Shaping a minibinder for a peptidoglycan-binding protein

How can a small helical protein cover nonpolar side chains while also satisfying the charges and exposed backbone beside them? That is the problem posed by this site of helices and loops on a peptidoglycan-binding protein from Rothia dentocariosa. All structures here are modelled, so every effect on binding is a prediction, not a measurement.

Target sequence: MSLESTNLSRRKLLKAGAIGVPAAGVLAFGSTLVTATSANAISADGWWGEETSAGLQRFLNVVVSHFNVTVDGWIRSQPSKYAPYCPGIIGGWEWVSSGQIGSPTIAAMKEWLDVHELGGFLTLPTIRKLQEHYGVNPDYRLDGPSQTIQALQNEINQYV

Starting binder: QRKNYTEESIKIRKDVEEYTEQLADDDAREFAKDEEDYEQLYDMFYDDLLELYLDYFGLEGQQ

The binder has 63 residues, so any higher residue number belongs to the target. Its first helix lies along target Glu117, Leu118 and the stretch from Pro125 to Glu132. Its second runs from target Tyr140 past Lys81 and Phe121 to the Gly99 loop. Each trial modifies the template, the best design so far.

Problem 1. Is predicted binding preserved, improved, or reduced following p.Phe31Tyr, p.Phe45Trp and p.Asp55Glu?

Solution. Greatly reduced. In the template, binder Phe31 rests against target Pro125, Arg128, Lys129 and Glu132, Phe45 meets Leu124, Pro125 and Tyr140, and Asp55 hydrogen-bonds to the backbone of Gly99 and Gln100. All three side chains grow, which may crowd the interface, but the variant cannot be placed reliably and no single substitution can be blamed.

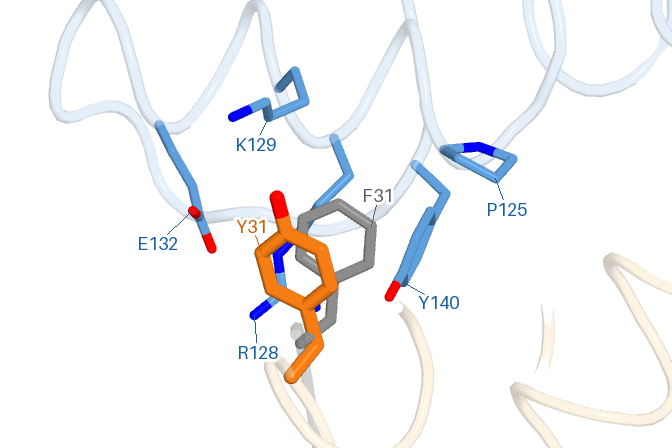
p.Phe31Tyr overlaid on the template's pose, with the old side chain gray, the new one orange, and target Pro125, Arg128, Lys129 and Glu132 blue. These views use one predicted model apiece and draw its polar contacts as dashes; the discussion ignores those that don't recur across predictions.

Problem 2. Would p.Phe31Arg make the binder better?

Solution. Probably not; it looks far worse, and no dependable binding position emerges. Arginine removes the ring and would bring positive charge beside target Arg128 and Lys129, plausibly trading packing for repulsion.

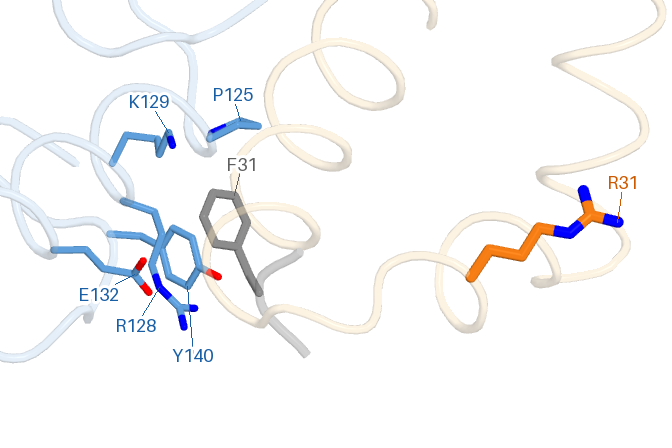
p.Phe31Arg overlaid on the template's pose, near target Pro125, Arg128 and Lys129.

Problem 3. Would p.Asp48Gln strengthen how the binder grips the target?

Solution. Yes, it strengthens predicted binding. Binder Asp48 has a salt bridge, packing and a backbone hydrogen bond with target Lys81. Gln48 instead makes a backbone hydrogen bond with Tyr82 and lies against Tyr82 and Leu124. The longer, neutral side chain may suit these less polar neighbours. This variant becomes the template.

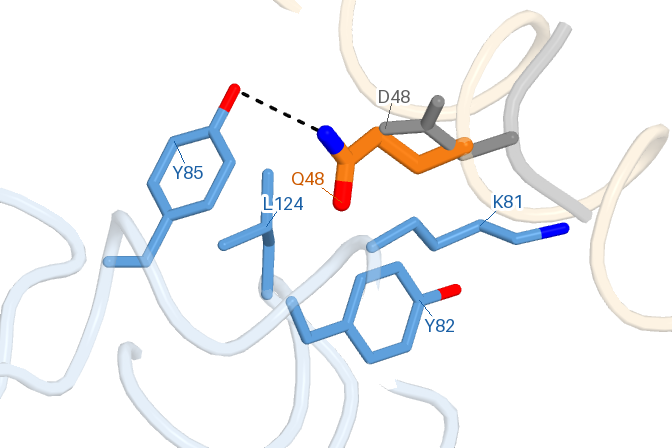
p.Asp48Gln beside target Lys81, Tyr82 and Leu124.

Problem 4. May I ask whether p.Leu49Trp is bad news for binding?

Solution. Yes, the prediction is very bad news. Binder Leu49 sits against target Thr123, whereas Trp49 meets Glu117 and Pro125. Despite some new contacts nearby, binder Glu51 and Asp55 lose their packing against Lys81 and Ser98, respectively. The bulky indole may unsettle the second helix.

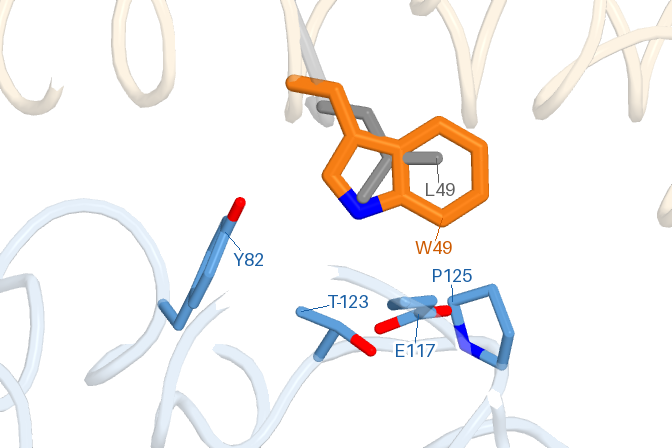
p.Leu49Trp among target Glu117, Thr123 and Pro125.

Problem 5. Is a variant with p.Leu23Tyr, p.Leu49Val and p.Tyr53Gln likely to gain or lose affinity?

Solution. Likely to lose a great deal. Binder Tyr23 keeps the contact with target Glu117 and adds a hydrogen bond to the His116 backbone. Val49 leaves Thr123 for Glu117 and Pro125, while Gln53 retains tyrosine's bond to the Leu118 backbone. Elsewhere, binder Tyr19 releases Leu118 and Phe31 releases Pro125. Those losses may outweigh the gains, though the substitutions cannot be judged separately.

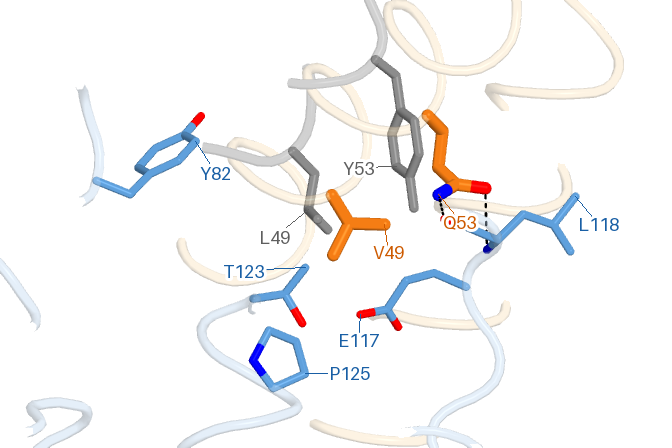
p.Tyr53Gln and p.Leu49Val near target Glu117, Leu118, Thr123 and Pro125.

Problem 6. With p.Met44Thr, p.Leu52Gln and p.Glu60Gln, in which direction does binding move, if at all?

Solution. Sharply downward, by prediction, leaving the complex's arrangement uncertain. In the template, binder Met44 covers target Leu124 and Tyr140, Leu52 covers Pro79, Tyr82 and Phe121, and Glu60 has no lasting partner. Lost nonpolar packing could contribute, but no position is isolated.

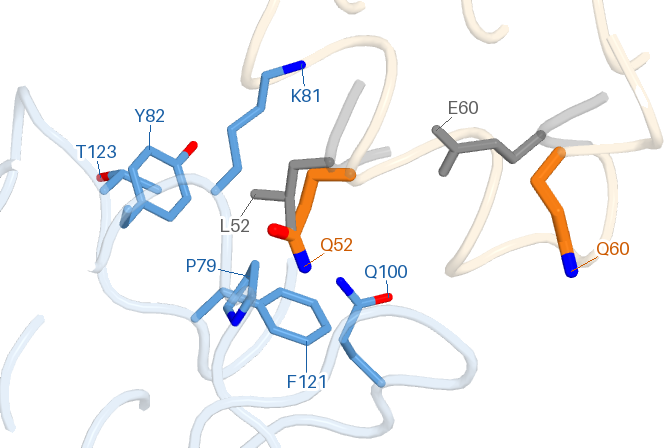
p.Leu52Gln and p.Glu60Gln, shown with target Pro79, Tyr82 and Phe121.

Problem 7. Is predicted binding preserved, improved, or reduced following p.Phe31Tyr alone?

Solution. Reduced. Binder Tyr31 keeps target Arg128 but loses Pro125, Lys129 and Glu132, and Asp55 slips from Ser98. The only addition is a hydroxyl, which apparently keeps the ring from seating as phenylalanine does.

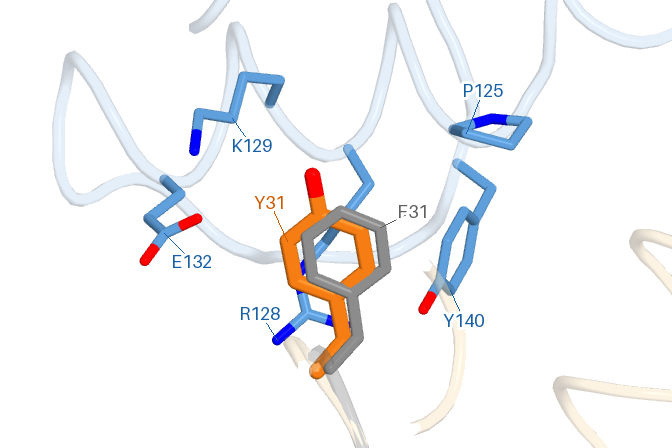
p.Phe31Tyr beside target Pro125, Arg128, Lys129 and Glu132.

Problem 8. Would p.Leu52Asp make the binder better?

Solution. Probably, yes. Binder Asp52 gives up leucine's contact with target Pro79 but stays against Tyr82 and Phe121, adding a salt bridge to Lys81 and a hydrogen bond to Tyr82. These partners plausibly repay the cost of drawing a carboxylate out of water. Nearby, binder Tyr53 reaches Phe121, Asp55 bonds to Ser98, and Gln48 moves its backbone bond to Lys81. This is the new template.

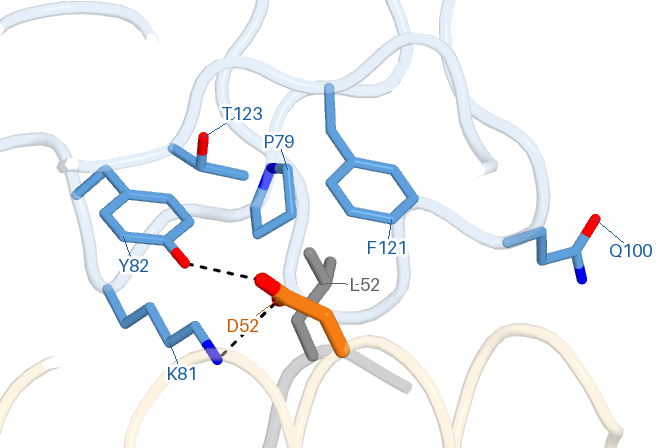
p.Leu52Asp among target Pro79, Lys81, Tyr82 and Phe121.

Problem 9. Would p.Phe57Leu strengthen the binder's grip?

Solution. No, it greatly weakens the modelled grip. Binder Phe57 only grazes target Leu118, and Leu57 has no persistent contact. Binder Asp55 loses its bond to Ser98, while Asp52 gains a backbone bond with Gln100. These small shifts do not explain so large a drop.

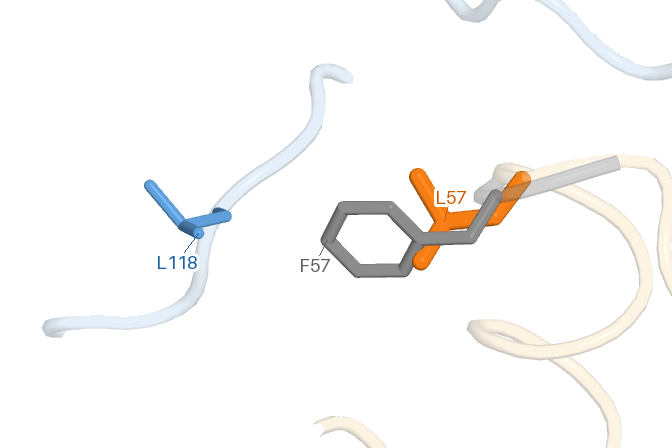
p.Phe57Leu near target Leu118.

Problem 10. If you don't mind my asking, is p.Phe31Met bad news for binding?

Solution. Yes, very bad news in the model. Binder Met31 retains target Pro125, Arg128 and Lys129 but misses Glu132. Farther away, binder Asp55 loses its Ser98 bond and Tyr56 leaves Ile101. A flexible thioether probably covers this helix less well than a flat ring.

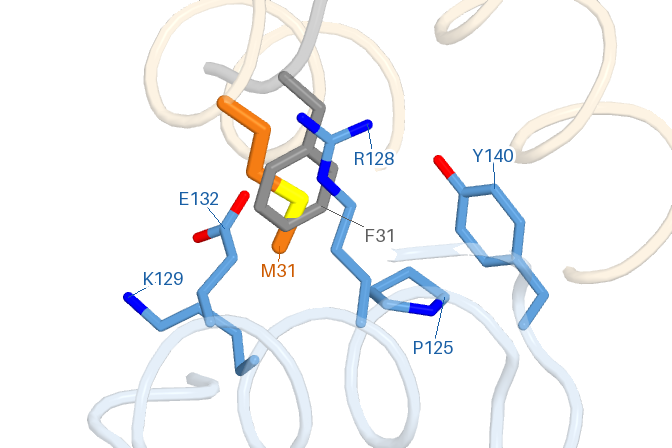
p.Phe31Met beside target Pro125, Arg128, Lys129 and Glu132.

Problem 11. Is a variant with p.Leu23Ile, p.Leu49Lys and p.Glu51Gln likely to gain or lose affinity?

Solution. Likely to lose heavily. Binder Lys49 exchanges packing against target Thr123 for a salt bridge to Glu117. Gln51 forfeits the salt bridge to Lys81, and Ile23 merely brushes His116 and Glu117, where leucine rests against the latter. The new ion pair apparently cannot offset the combined losses.

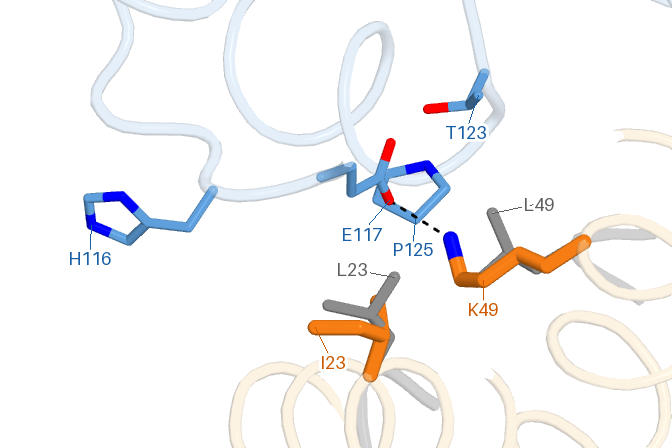
p.Leu49Lys and p.Leu23Ile near target His116, Glu117 and Thr123.

Problem 12. For p.Asp27Tyr, what is the direction of any change in binding?

Solution. Upward: predicted binding improves. Binder Asp27 holds a negative charge close to target Glu117. Tyr27 hydrogen-bonds to that glutamate and keeps the contact with Pro125. Turning repulsion into attraction probably explains the gain, even though binder Phe31 loses Glu132 and Phe45 loses Leu124. Tyr27 joins Gln48 and Asp52 in the template.

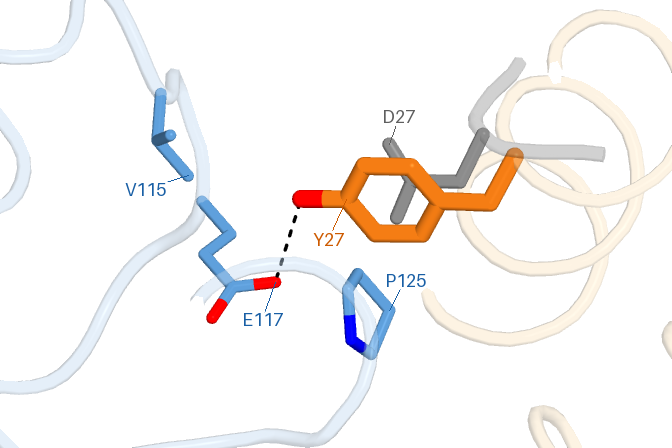
p.Asp27Tyr beside target Val115, Glu117 and Pro125.

Problem 13. Is predicted binding preserved, improved, or reduced following p.Phe31Trp?

Solution. Greatly reduced. Binder Phe31 lies against target Pro125, Arg128 and Lys129, but the variant yields no trustworthy complex to compare. The larger ring may be hard to accommodate in this template.

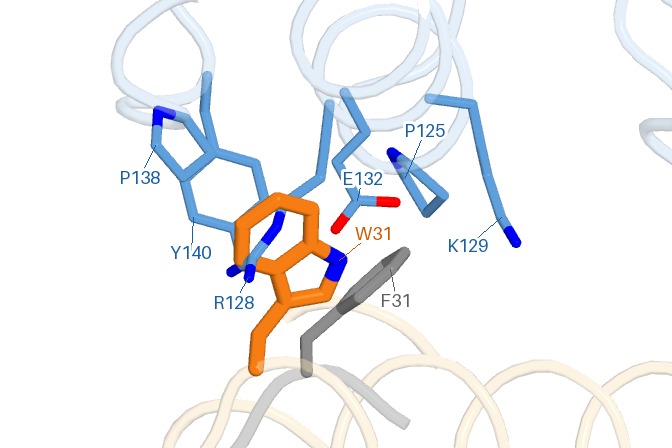
p.Phe31Trp overlaid on the template's pose, near target Pro125, Arg128 and Lys129.

Problem 14. Would p.Glu60Lys make the binder better?

Solution. Probably not; it looks worse. Glu60, in the binder's tail, skims target Ser98, while Lys60 settles against it and bonds to the Ser97 backbone. Binder Asp52 and Asp55 gain contacts with Gln100, but Asp55 loses its Ser98 bond and Tyr56 leaves Ile101. The tail's gain may come at the helix's expense.

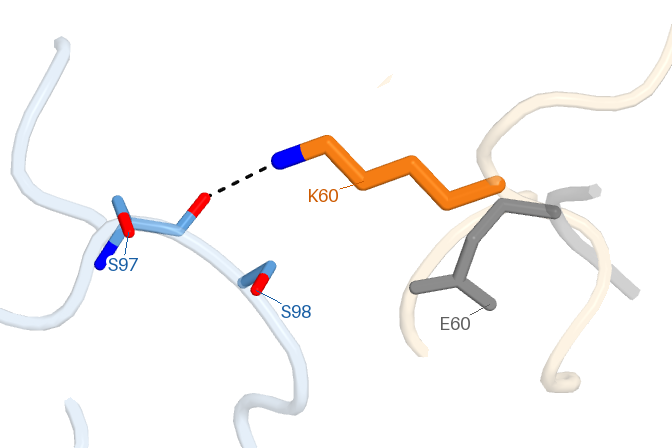
p.Glu60Lys beside target Ser97 and Ser98.

Problem 15. Would p.Leu49Gln tighten the binder's hold on the target?

Solution. No, the predicted hold is far weaker, with no convincing placement. Glutamine is close to leucine in size, so polarity is a likely cause: where binder Leu49 meets target Thr123, an amide may be buried without adequate partners.

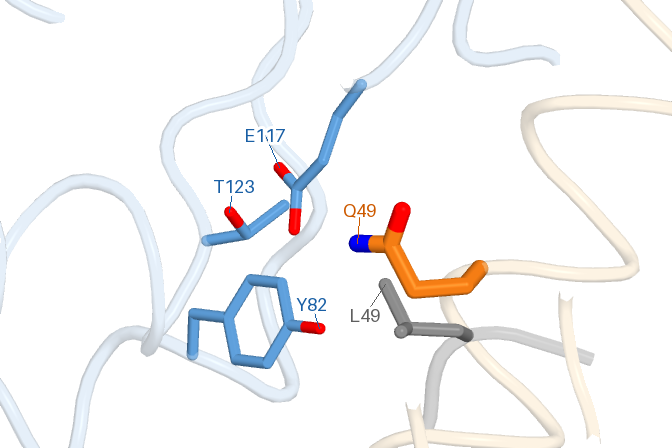
p.Leu49Gln, shown with target Tyr82, Glu117 and Thr123.

Problem 16. May I ask whether p.Tyr56Ser is bad news for binding?

Solution. Yes, it is expected to be very bad news. Binder Tyr56 spans target Ile101, Leu118, Gly119 and Phe121, whereas Ser56 touches only Gln100 and Phe121. Binder Phe57 also loses Leu118. Serine seems too small to fill the space between these target loops.

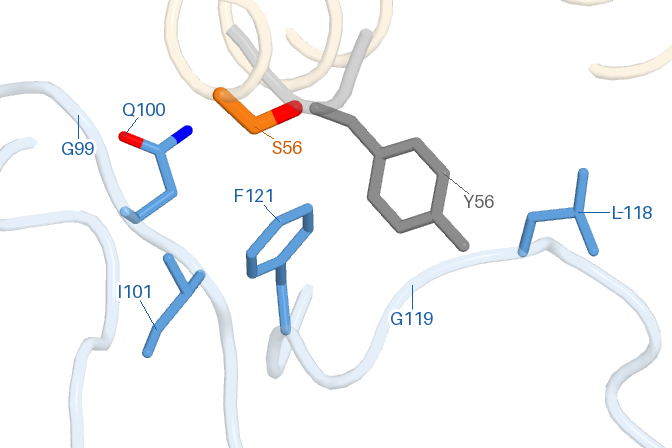
p.Tyr56Ser among target Gln100, Ile101, Leu118, Gly119 and Phe121.

Problem 17. Is a variant with p.Lys14Ala, p.Phe31Trp and p.Gln48Asp likely to gain or lose affinity?

Solution. Likely to gain, and it becomes the template. Binder Trp31 keeps phenylalanine's contacts with target Pro125, Arg128 and Lys129, adding packing and a hydrogen bond with Glu132. Asp48 retains the backbone bond with Lys81 but gives up Tyr82 and Leu124. Position 14 has no stable target contact either way. Since Trp31 alone fares far worse in trial 13, its fit seems to depend on one or both companions; the contacts do not show how.

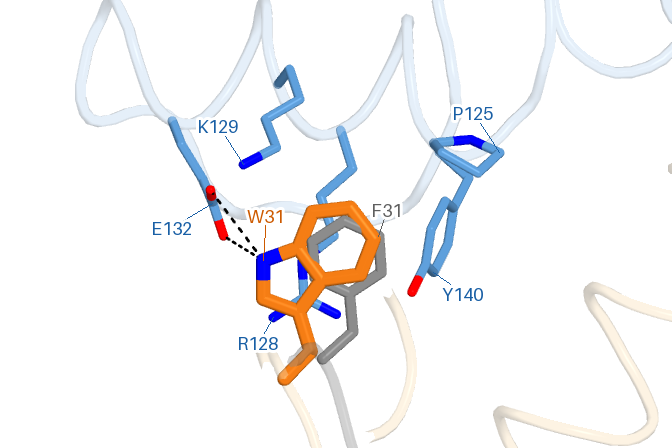
p.Phe31Trp beside target Pro125, Arg128, Lys129 and Glu132.

This last template is the best design overall, predicted to be far better than the start. It carries p.Lys14Ala, p.Asp27Tyr, p.Phe31Trp and p.Leu52Asp, with position 48 back at aspartate.

Final binder: QRKNYTEESIKIRADVEEYTEQLADDYAREWAKDEEDYEQLYDMFYDDLLEDYLDYFGLEGQQ

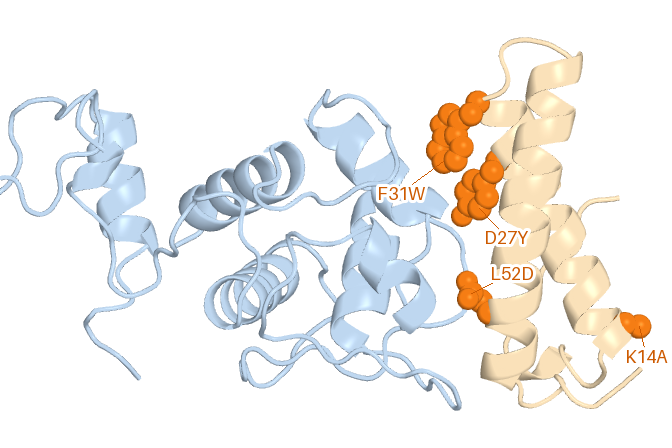
The final complex, with the target pale blue, the binder pale orange, and side chains that differ from the start as orange spheres.

What, then, does this target want? On the binder's first helix, the predictions favor a neutral hydrogen-bond donor, tyrosine, at 27 facing target Glu117. At 31 they favor an aromatic ring against the target helix from Pro125 to Glu132: phenylalanine, or tryptophan when accompanied by Ala14 and Asp48.

On the second helix, they favor leucine at 49 against target Thr123, aspartate at 52 paired with Lys81 and Tyr82, a large ring at 56 between Ile101 and Phe121, and, for unclear reasons, phenylalanine at 57. The choice at 48 appears to depend on context. The best design also keeps binder Tyr19 and Tyr53 bonded to the Leu118 backbone, Phe45 against Tyr140, Glu51 paired with Lys81, and Asp55 on the Gly99 loop, though none is tested alone.

The predictions disfavor a negative charge at 27; arginine, methionine or tyrosine at 31; a bulky or polar residue at 49; serine at 56; and lysine at 60. They also favor judging each new contact by what the rest of the interface gives up for it.